Target, the biotin carboxyl carrier protein subunit of acetyl-CoA carboxylase from Gammaproteobacteria: MELDISTHVSGQIWKLEVSEGEMVSKEQIICIVECMKMEIPIVAAESGHLKCWHVSEQDSVIEGQSIGVLVKGV

Starting design, a 91-residue minibinder: SPRYPLRKRRVSRLPDGSIIELRLIFISGGVYELLFLIRDKNGRRREIRIIVRMGPDVSIKDVTAEIDENGNFRMFDKDNELLLEMNLLRQ

This is the structural model for those sequences.
Amino acid sequence: MELDISTHVSGQIWKLEVSEGEMVSKEQIICIVECMKMEIPIVAAESGHLKCWHVSEQDSVIEGQSIGVLVKGV
Amino acid sequence: SPRYPLRKRRVSRLPDGSIIELRLIFISGGVYELLFLIRDKNGRRREIRIIVRMGPDVSIKDVTAEIDENGNFRMFDKDNELLLEMNLLRQ
Repeated sequence: MELDISTHVSGQIWKLEVSEGEMVSKEQIICIVECMKMEIPIVAAESGHLKCWHVSEQDSVIEGQSIGVLVKGV
Repeated sequence: SPRYPLRKRRVSRLPDGSIIELRLIFISGGVYELLFLIRDKNGRRREIRIIVRMGPDVSIKDVTAEIDENGNFRMFDKDNELLLEMNLLRQ
């Protein structure tokens, strides 16, 4: 089952913590978005693996933007 | 809509009948979870959780917030500069 990874906030991709194909645990930080004077970690909604990123570090993102795809389970 | 200290627990009632409760949860030094408990205009319940890591010059006790009539959440630093903005009803 594929799940969308989206940002709740506009900002800039500060860091992508996991690579495509990498296994992730539920609640693991997978991406950090930088907003003004704050960082907003994005966590995996479910355990699984990262299928792909749609963004690169330093990219600007807008509220609600899809930034990647998570495959739930295996 | 009135601004309030982010640290103060708050319930906002929007004109469309939505009810939004904001809770601030401490995680570690400078790191907090914003928990939004939402009952939308159709009575459906959902929640939004956002982890925020404050920059070194931002103290949580100086942060203020507002939720406007369209469900936009904003928070501001001590100098009234925007830190974060998001729409709670489209999430």

The site centred on target residues E34 to P41, flanked by H8, V9 and E63. The binder's fourth strand ran alongside this stretch, with backbone hydrogen bonds from binder R53 to target E39 and from binder G55 to target K37. Binder M75, L83 and L84 gathered around target M38, and the binder's tail reached target H8 and E63.

All structures and binding effects here came from prediction, so they are presumably fair estimates but were never measured. Each candidate was made from, and compared with, the best design so far, called the reference.

The first candidate combined I50V and R53W and was expected to be a weaker binder than the start. In the binder's strand, V50 still met target H8, while W53 kept the backbone bond and spread over target I29, I32 and P41. Tryptophan could not form arginine's salt bridge with target E39, however. That loss or the smaller side chain at 50 may have outweighed the added contact.

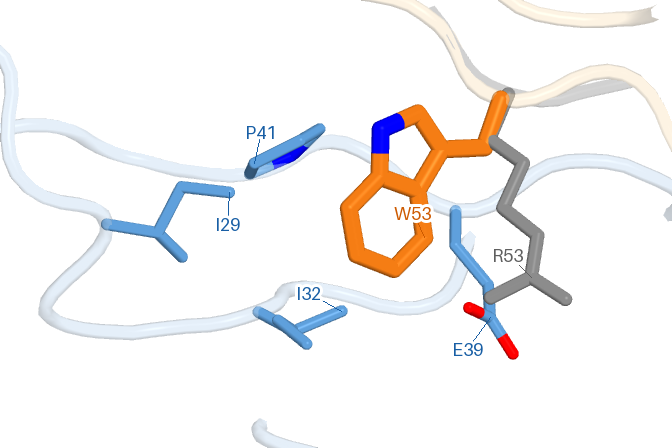
R53W beside target I29, I32, E39 and P41, with the old side chain gray, the new one orange and target residues blue. Each close-up shows one of several predicted models, with close polar atoms joined by dashes; a bond that most other predictions lack is treated as absent in the text.

G55Y, in the loop after that strand, was expected to give a stronger binder and became the reference. Glycine had offered only its backbone bond to target K37. Tyrosine kept this, laid its ring against target E34, K37 and M38, and hydrogen-bonded to E34. Pairing a broad nonpolar face with a polar tip probably explained the gain, which came even though binder R53 lost its salt bridge.

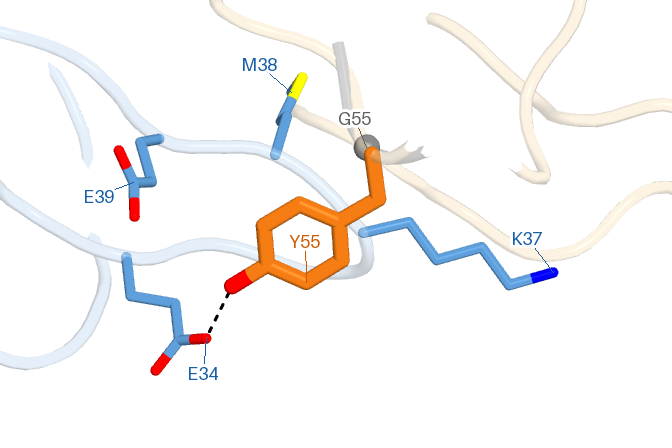
G55Y with target E34, K37, M38 and E39.

With I51L, the expectation was a weaker binder. Both side chains rested on target P41, and binder R53 traded its own contact with P41 for the salt bridge to target E39. The contacts gave no clear cause, although β-branched isoleucine generally suits a strand better than leucine.

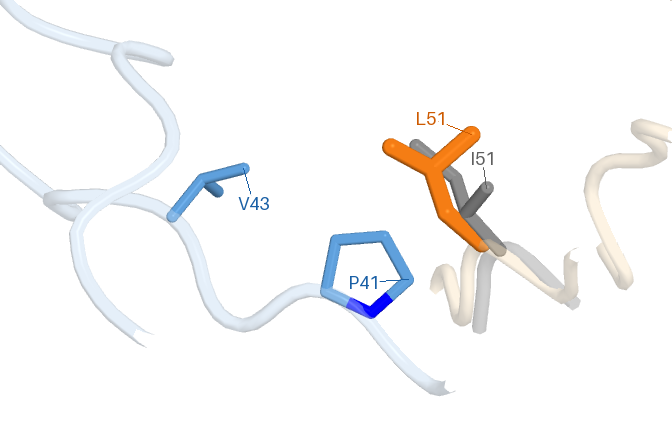
I51L near target P41 and V43.

A candidate carrying M54F and N87S was expected to bind about as well as the reference. F54 settled against target M38, which methionine had only grazed, and S87 preserved the backbone hydrogen bond to target E63. Elsewhere, binder D57 lost a salt bridge to target K37, so gains and losses may have cancelled. Neither change was kept.

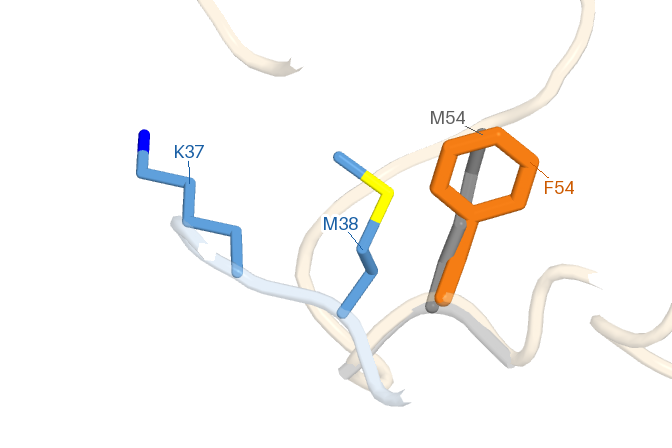
M54F next to target K37 and M38.

I51Y together with Y55D was expected to make a much weaker binder. Y51 added a hydrogen bond to target E27 and contact with V43. D55 held on to target K37 but gave up tyrosine's contacts with E34 and M38. Removing the ring and placing a negative charge near target E34 was the likely problem, though the two changes were not separated.

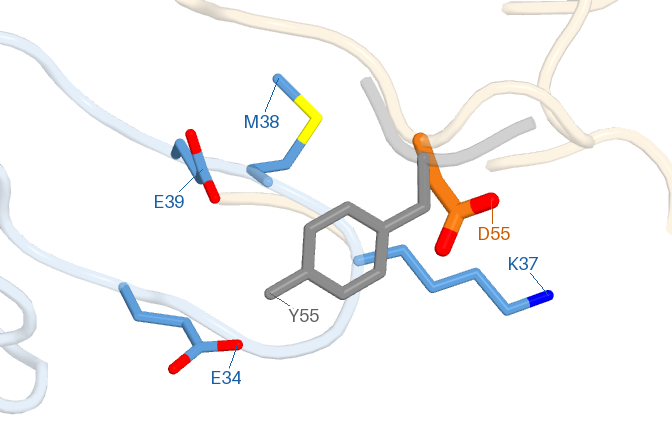
Y55D among target E34, K37, M38 and E39.

The pair R53A and Y55E was expected to be a far weaker binder. Both backbone hydrogen bonds survived, but A53 no longer reached target P41, and E55 lost target E34 and M38. Backbone pairing apparently could not make up for the missing side-chain contacts.

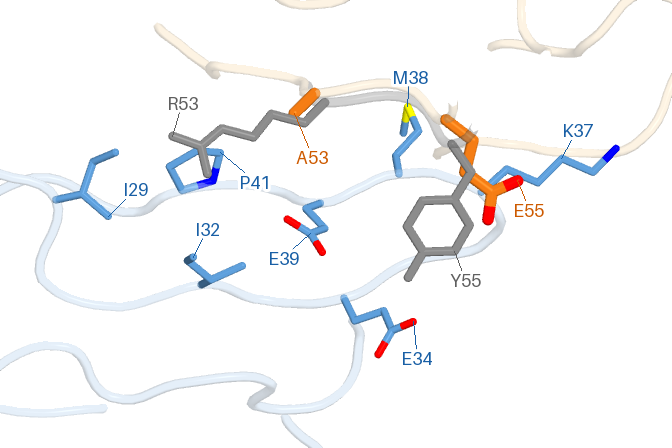
R53A and Y55E with target I29, I32, E34, K37, M38, E39 and P41.

Y4F left predicted binding essentially unchanged and was not retained. Neither ring in this binder loop made lasting contact with the target, so the hydroxyl had no interface role to lose.

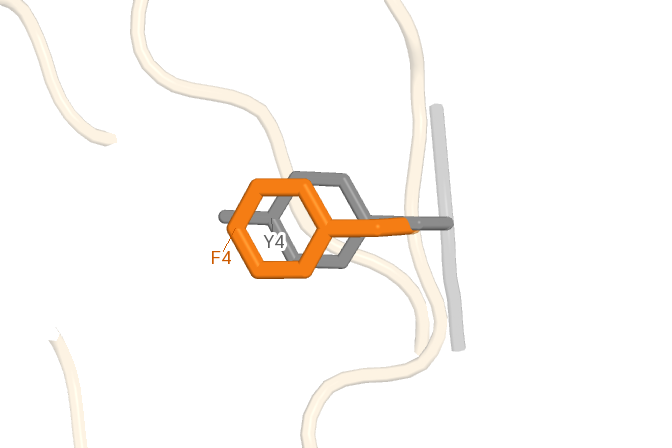
Y4F, with no target residue near enough to be drawn.

Next came Y55R with L82I, expected to be a much weaker binder. Binder position 82 only brushed target M36 either way. Arginine, like the acidic replacements, kept target K37 but lost E34 and M38. With both charges faring badly, albeit always alongside another change, position 55 seemed to depend on tyrosine's shape and hydroxyl more than on charge.

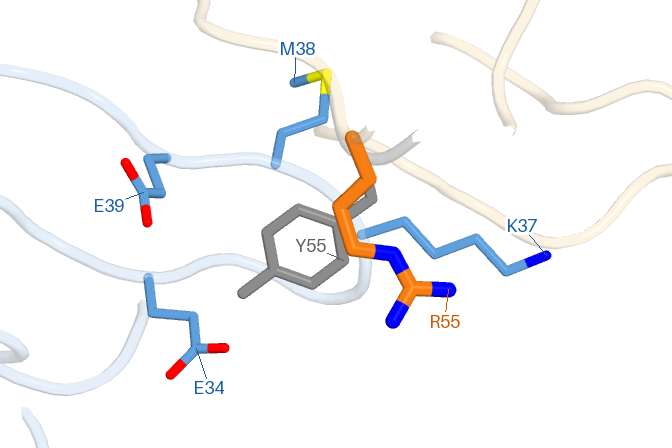
Y55R facing target E34, K37, M38 and E39.

N87S alone was expected to be neither a stronger nor a weaker binder. Serine added a hydrogen bond to target E63 beside the existing backbone one, but binder Q91 let go of target H8. The tail seemed to exchange one attachment for another, and the reference stayed.

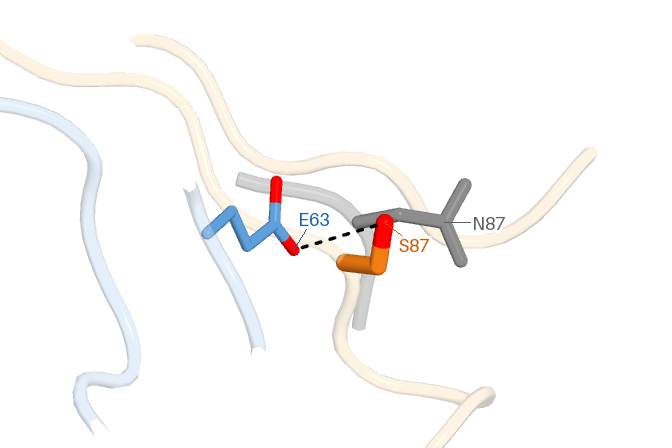
N87S beside target E63.

For L83M, in the binder's seventh strand, predicted binding was again about level. Leucine had lain against target M36 and K37, whereas methionine contacted M38 instead. This looked like an even trade among nonpolar contacts, and it was not carried forward.

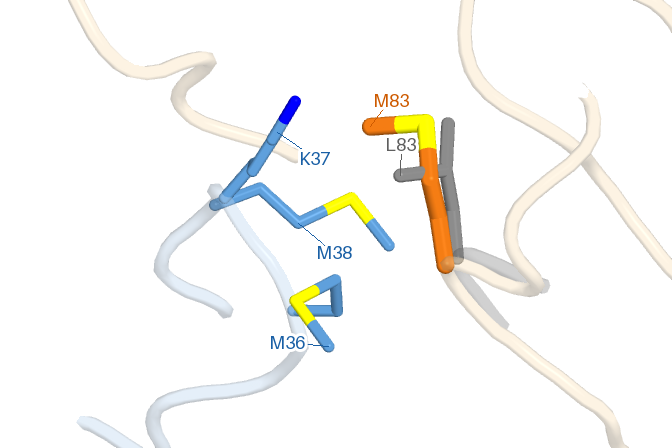
L83M with target M36, K37 and M38.

Combining M75V and L82A gave what was expected to be a weaker binder. Methionine had reached from the binder's sixth strand to target M38, and the shorter valine fell out of contact. A82, like leucine, only skimmed target M36. Lost reach at 75 was the more obvious explanation, although binder I50, R53 and D57 also shed contacts.

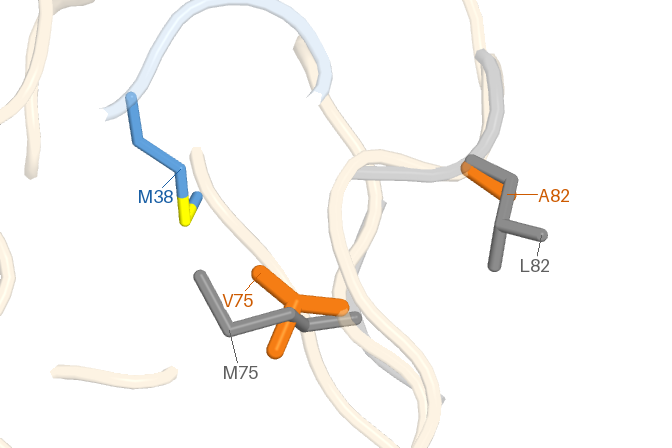
M75V and L82A, shown with target M38.

N87S paired with L88P was expected to be a stronger binder, and both changes entered the reference. S87 kept the backbone bond to target E63, and neither leucine nor proline at 88 engaged the target consistently. Farther away, binder R53 regained its salt bridge to target E39 and binder M54 closed on target M38. Since N87S alone had been neutral, the gain pointed to proline, by itself or with serine, perhaps through stiffening the tail.

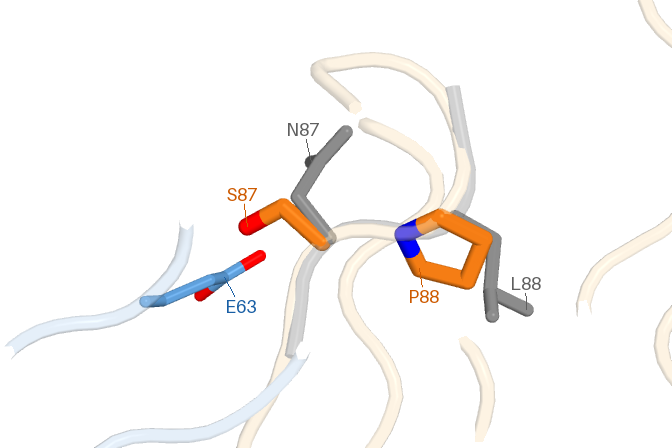
N87S and L88P near target E63.

V52L and M54F together were expected to yield a stronger binder, which became the reference. Valine had touched target M38 and I40, while leucine concentrated on I40, and F54 took over methionine's contact with M38. The larger side chains may have filled this hydrophobic patch more snugly. M54F had appeared in a neutral pair on an earlier reference, but neither change was tried alone.

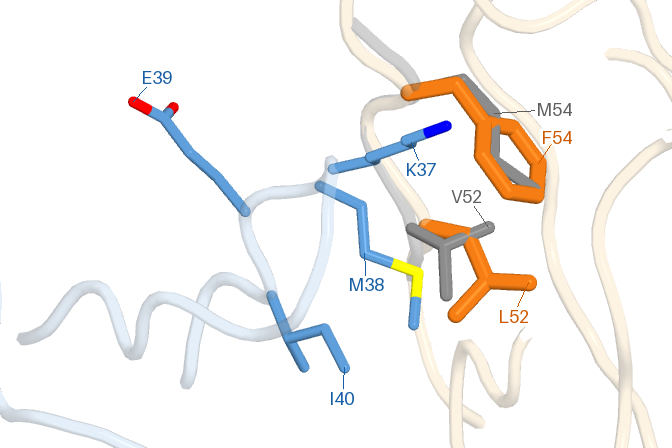
V52L and M54F opposite target K37, M38, E39 and I40.

The single change I48S was expected to produce a much weaker binder. Isoleucine, in the binder's fourth strand, had leaned on target H8, and serine made no persistent contact. Binder Q91 also lay less closely against target E63. The histidine ring appeared to need a sizeable nonpolar neighbour here.

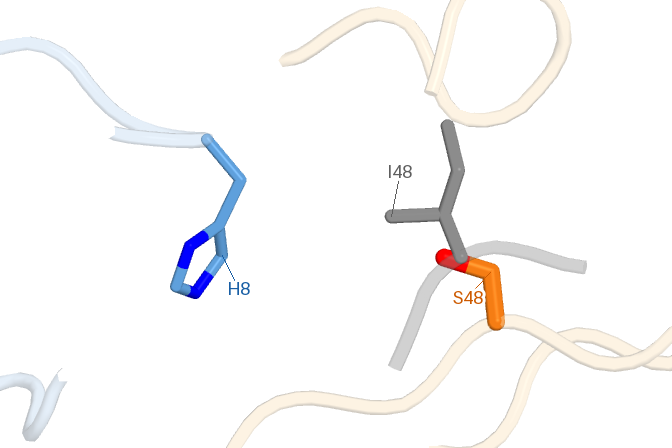
I48S next to target H8.

A candidate with L83F and Q91N was expected to be a weaker binder. F83 retained target K37 but lost M36. At the binder's C-terminus, the shorter N91 still hydrogen-bonded to target H8 and E63, yet lost the bond to the H8 backbone and the close fit against E63. Either change could have been responsible.

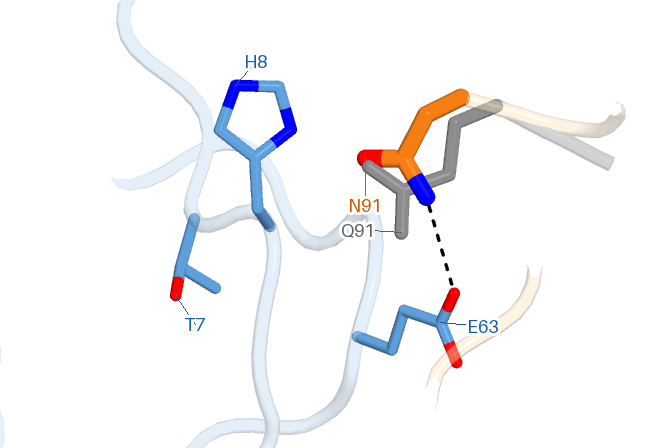
Q91N with target T7, H8 and E63.

I50Y plus D77Y was expected to be a far weaker binder. Y50 kept target H8 but lost I40, while binder I48 slipped off H8 and binder L52 off I40, suggesting that the ring crowded its neighbours. In a binder loop, Y77 touched target K37 but could not replace aspartate's salt bridge to it. Both losses plausibly contributed.

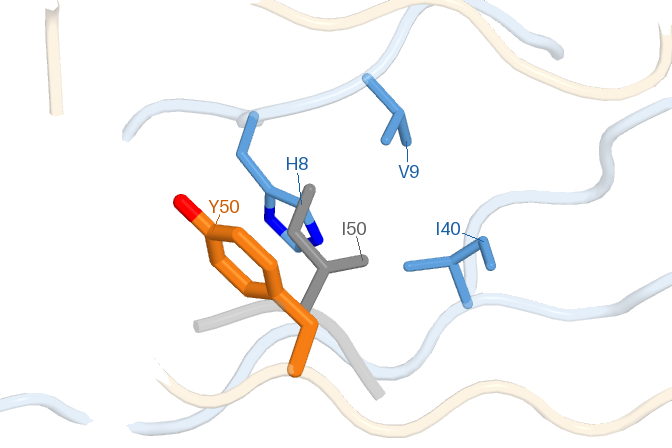
I50Y near target H8, V9 and I40.

For R49D with L83V, the expectation was a weaker binder. Binder position 49 hardly met target H8 before or after, and V83 kept target M36 and K37 while adding M38. The contacts did not explain the decline, though the charge reversal may have been unfavourable against this acidic target.

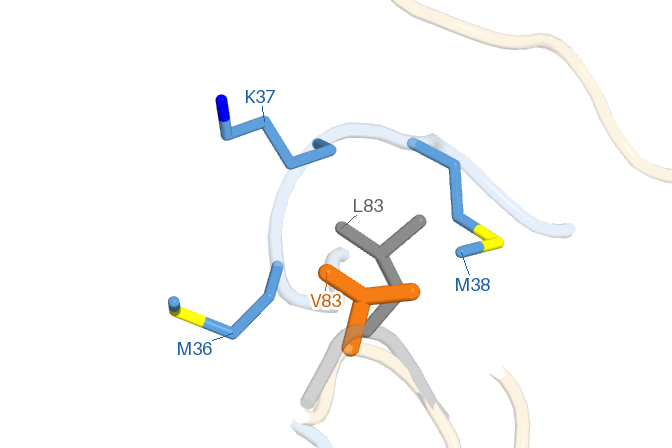
L83V beside target M36, K37 and M38.

F54Y was expected to be a much weaker binder. The ring still met target M38, but binder L52 shifted from target I40 to M38, and binder L83 lost target M36. The added hydroxyl presumably fitted poorly in these nonpolar surroundings and disturbed the packing.

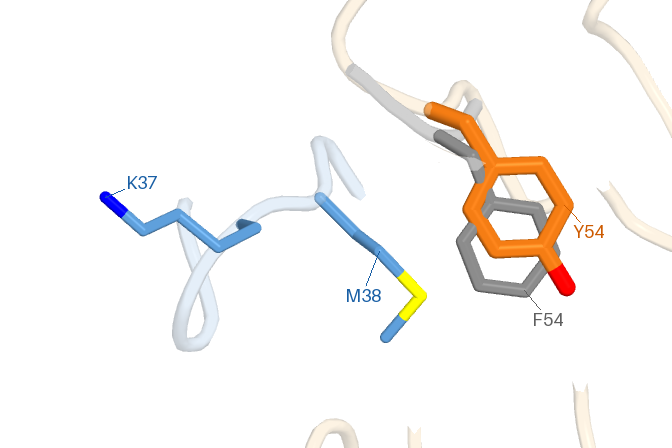
F54Y with target K37 and M38.

The best design overall carried V52L, M54F, G55Y, N87S and L88P. Its interface was modelled with confidence, and it was expected to be a much stronger binder than the start.

Final design: SPRYPLRKRRVSRLPDGSIIELRLIFISGGVYELLFLIRDKNGRRREIRIILRFYPDVSIKDVTAEIDENGNFRMFDKDNELLLEMSPLRQ

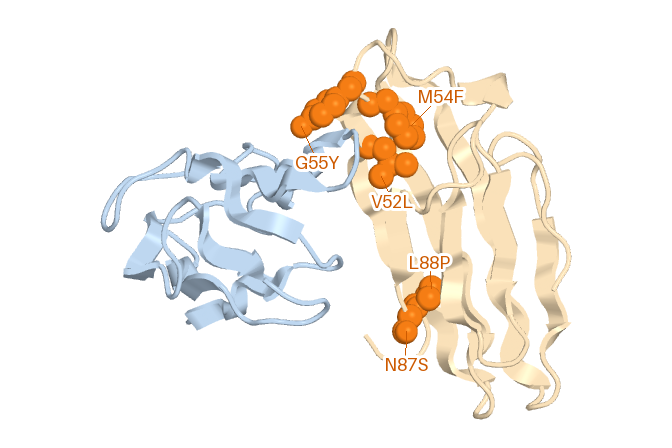
The whole final complex, with the target pale blue, the binder pale orange and side chains that differ from the start as orange spheres.

The predictions favoured a binder strand paired with the target backbone at K37 and E39 and lined with nonpolar side chains: I48 and I50 against target H8, I51 on P41, L52 on I40 and F54 on M38. Tyrosine at binder 55 was the clearest single gain, covering target K37 and M38 while bonding to E34. Binder M75 and L84 completed the setting around target M38, with leucine or methionine acceptable at 83. Around this core, the preferred design set binder R53 against target E39, D77 against K37 and Q91 between H8 and E63, with S87 and P88 in the tail.

The predictions argued most directly against serine at binder 48, leucine at 51 and a hydroxyl on the ring at 54. From paired changes, they also disfavoured charged residues at 55, a bulky ring at 50, shorter side chains at 75 and 91, and replacing the charged residues at 53 and 77.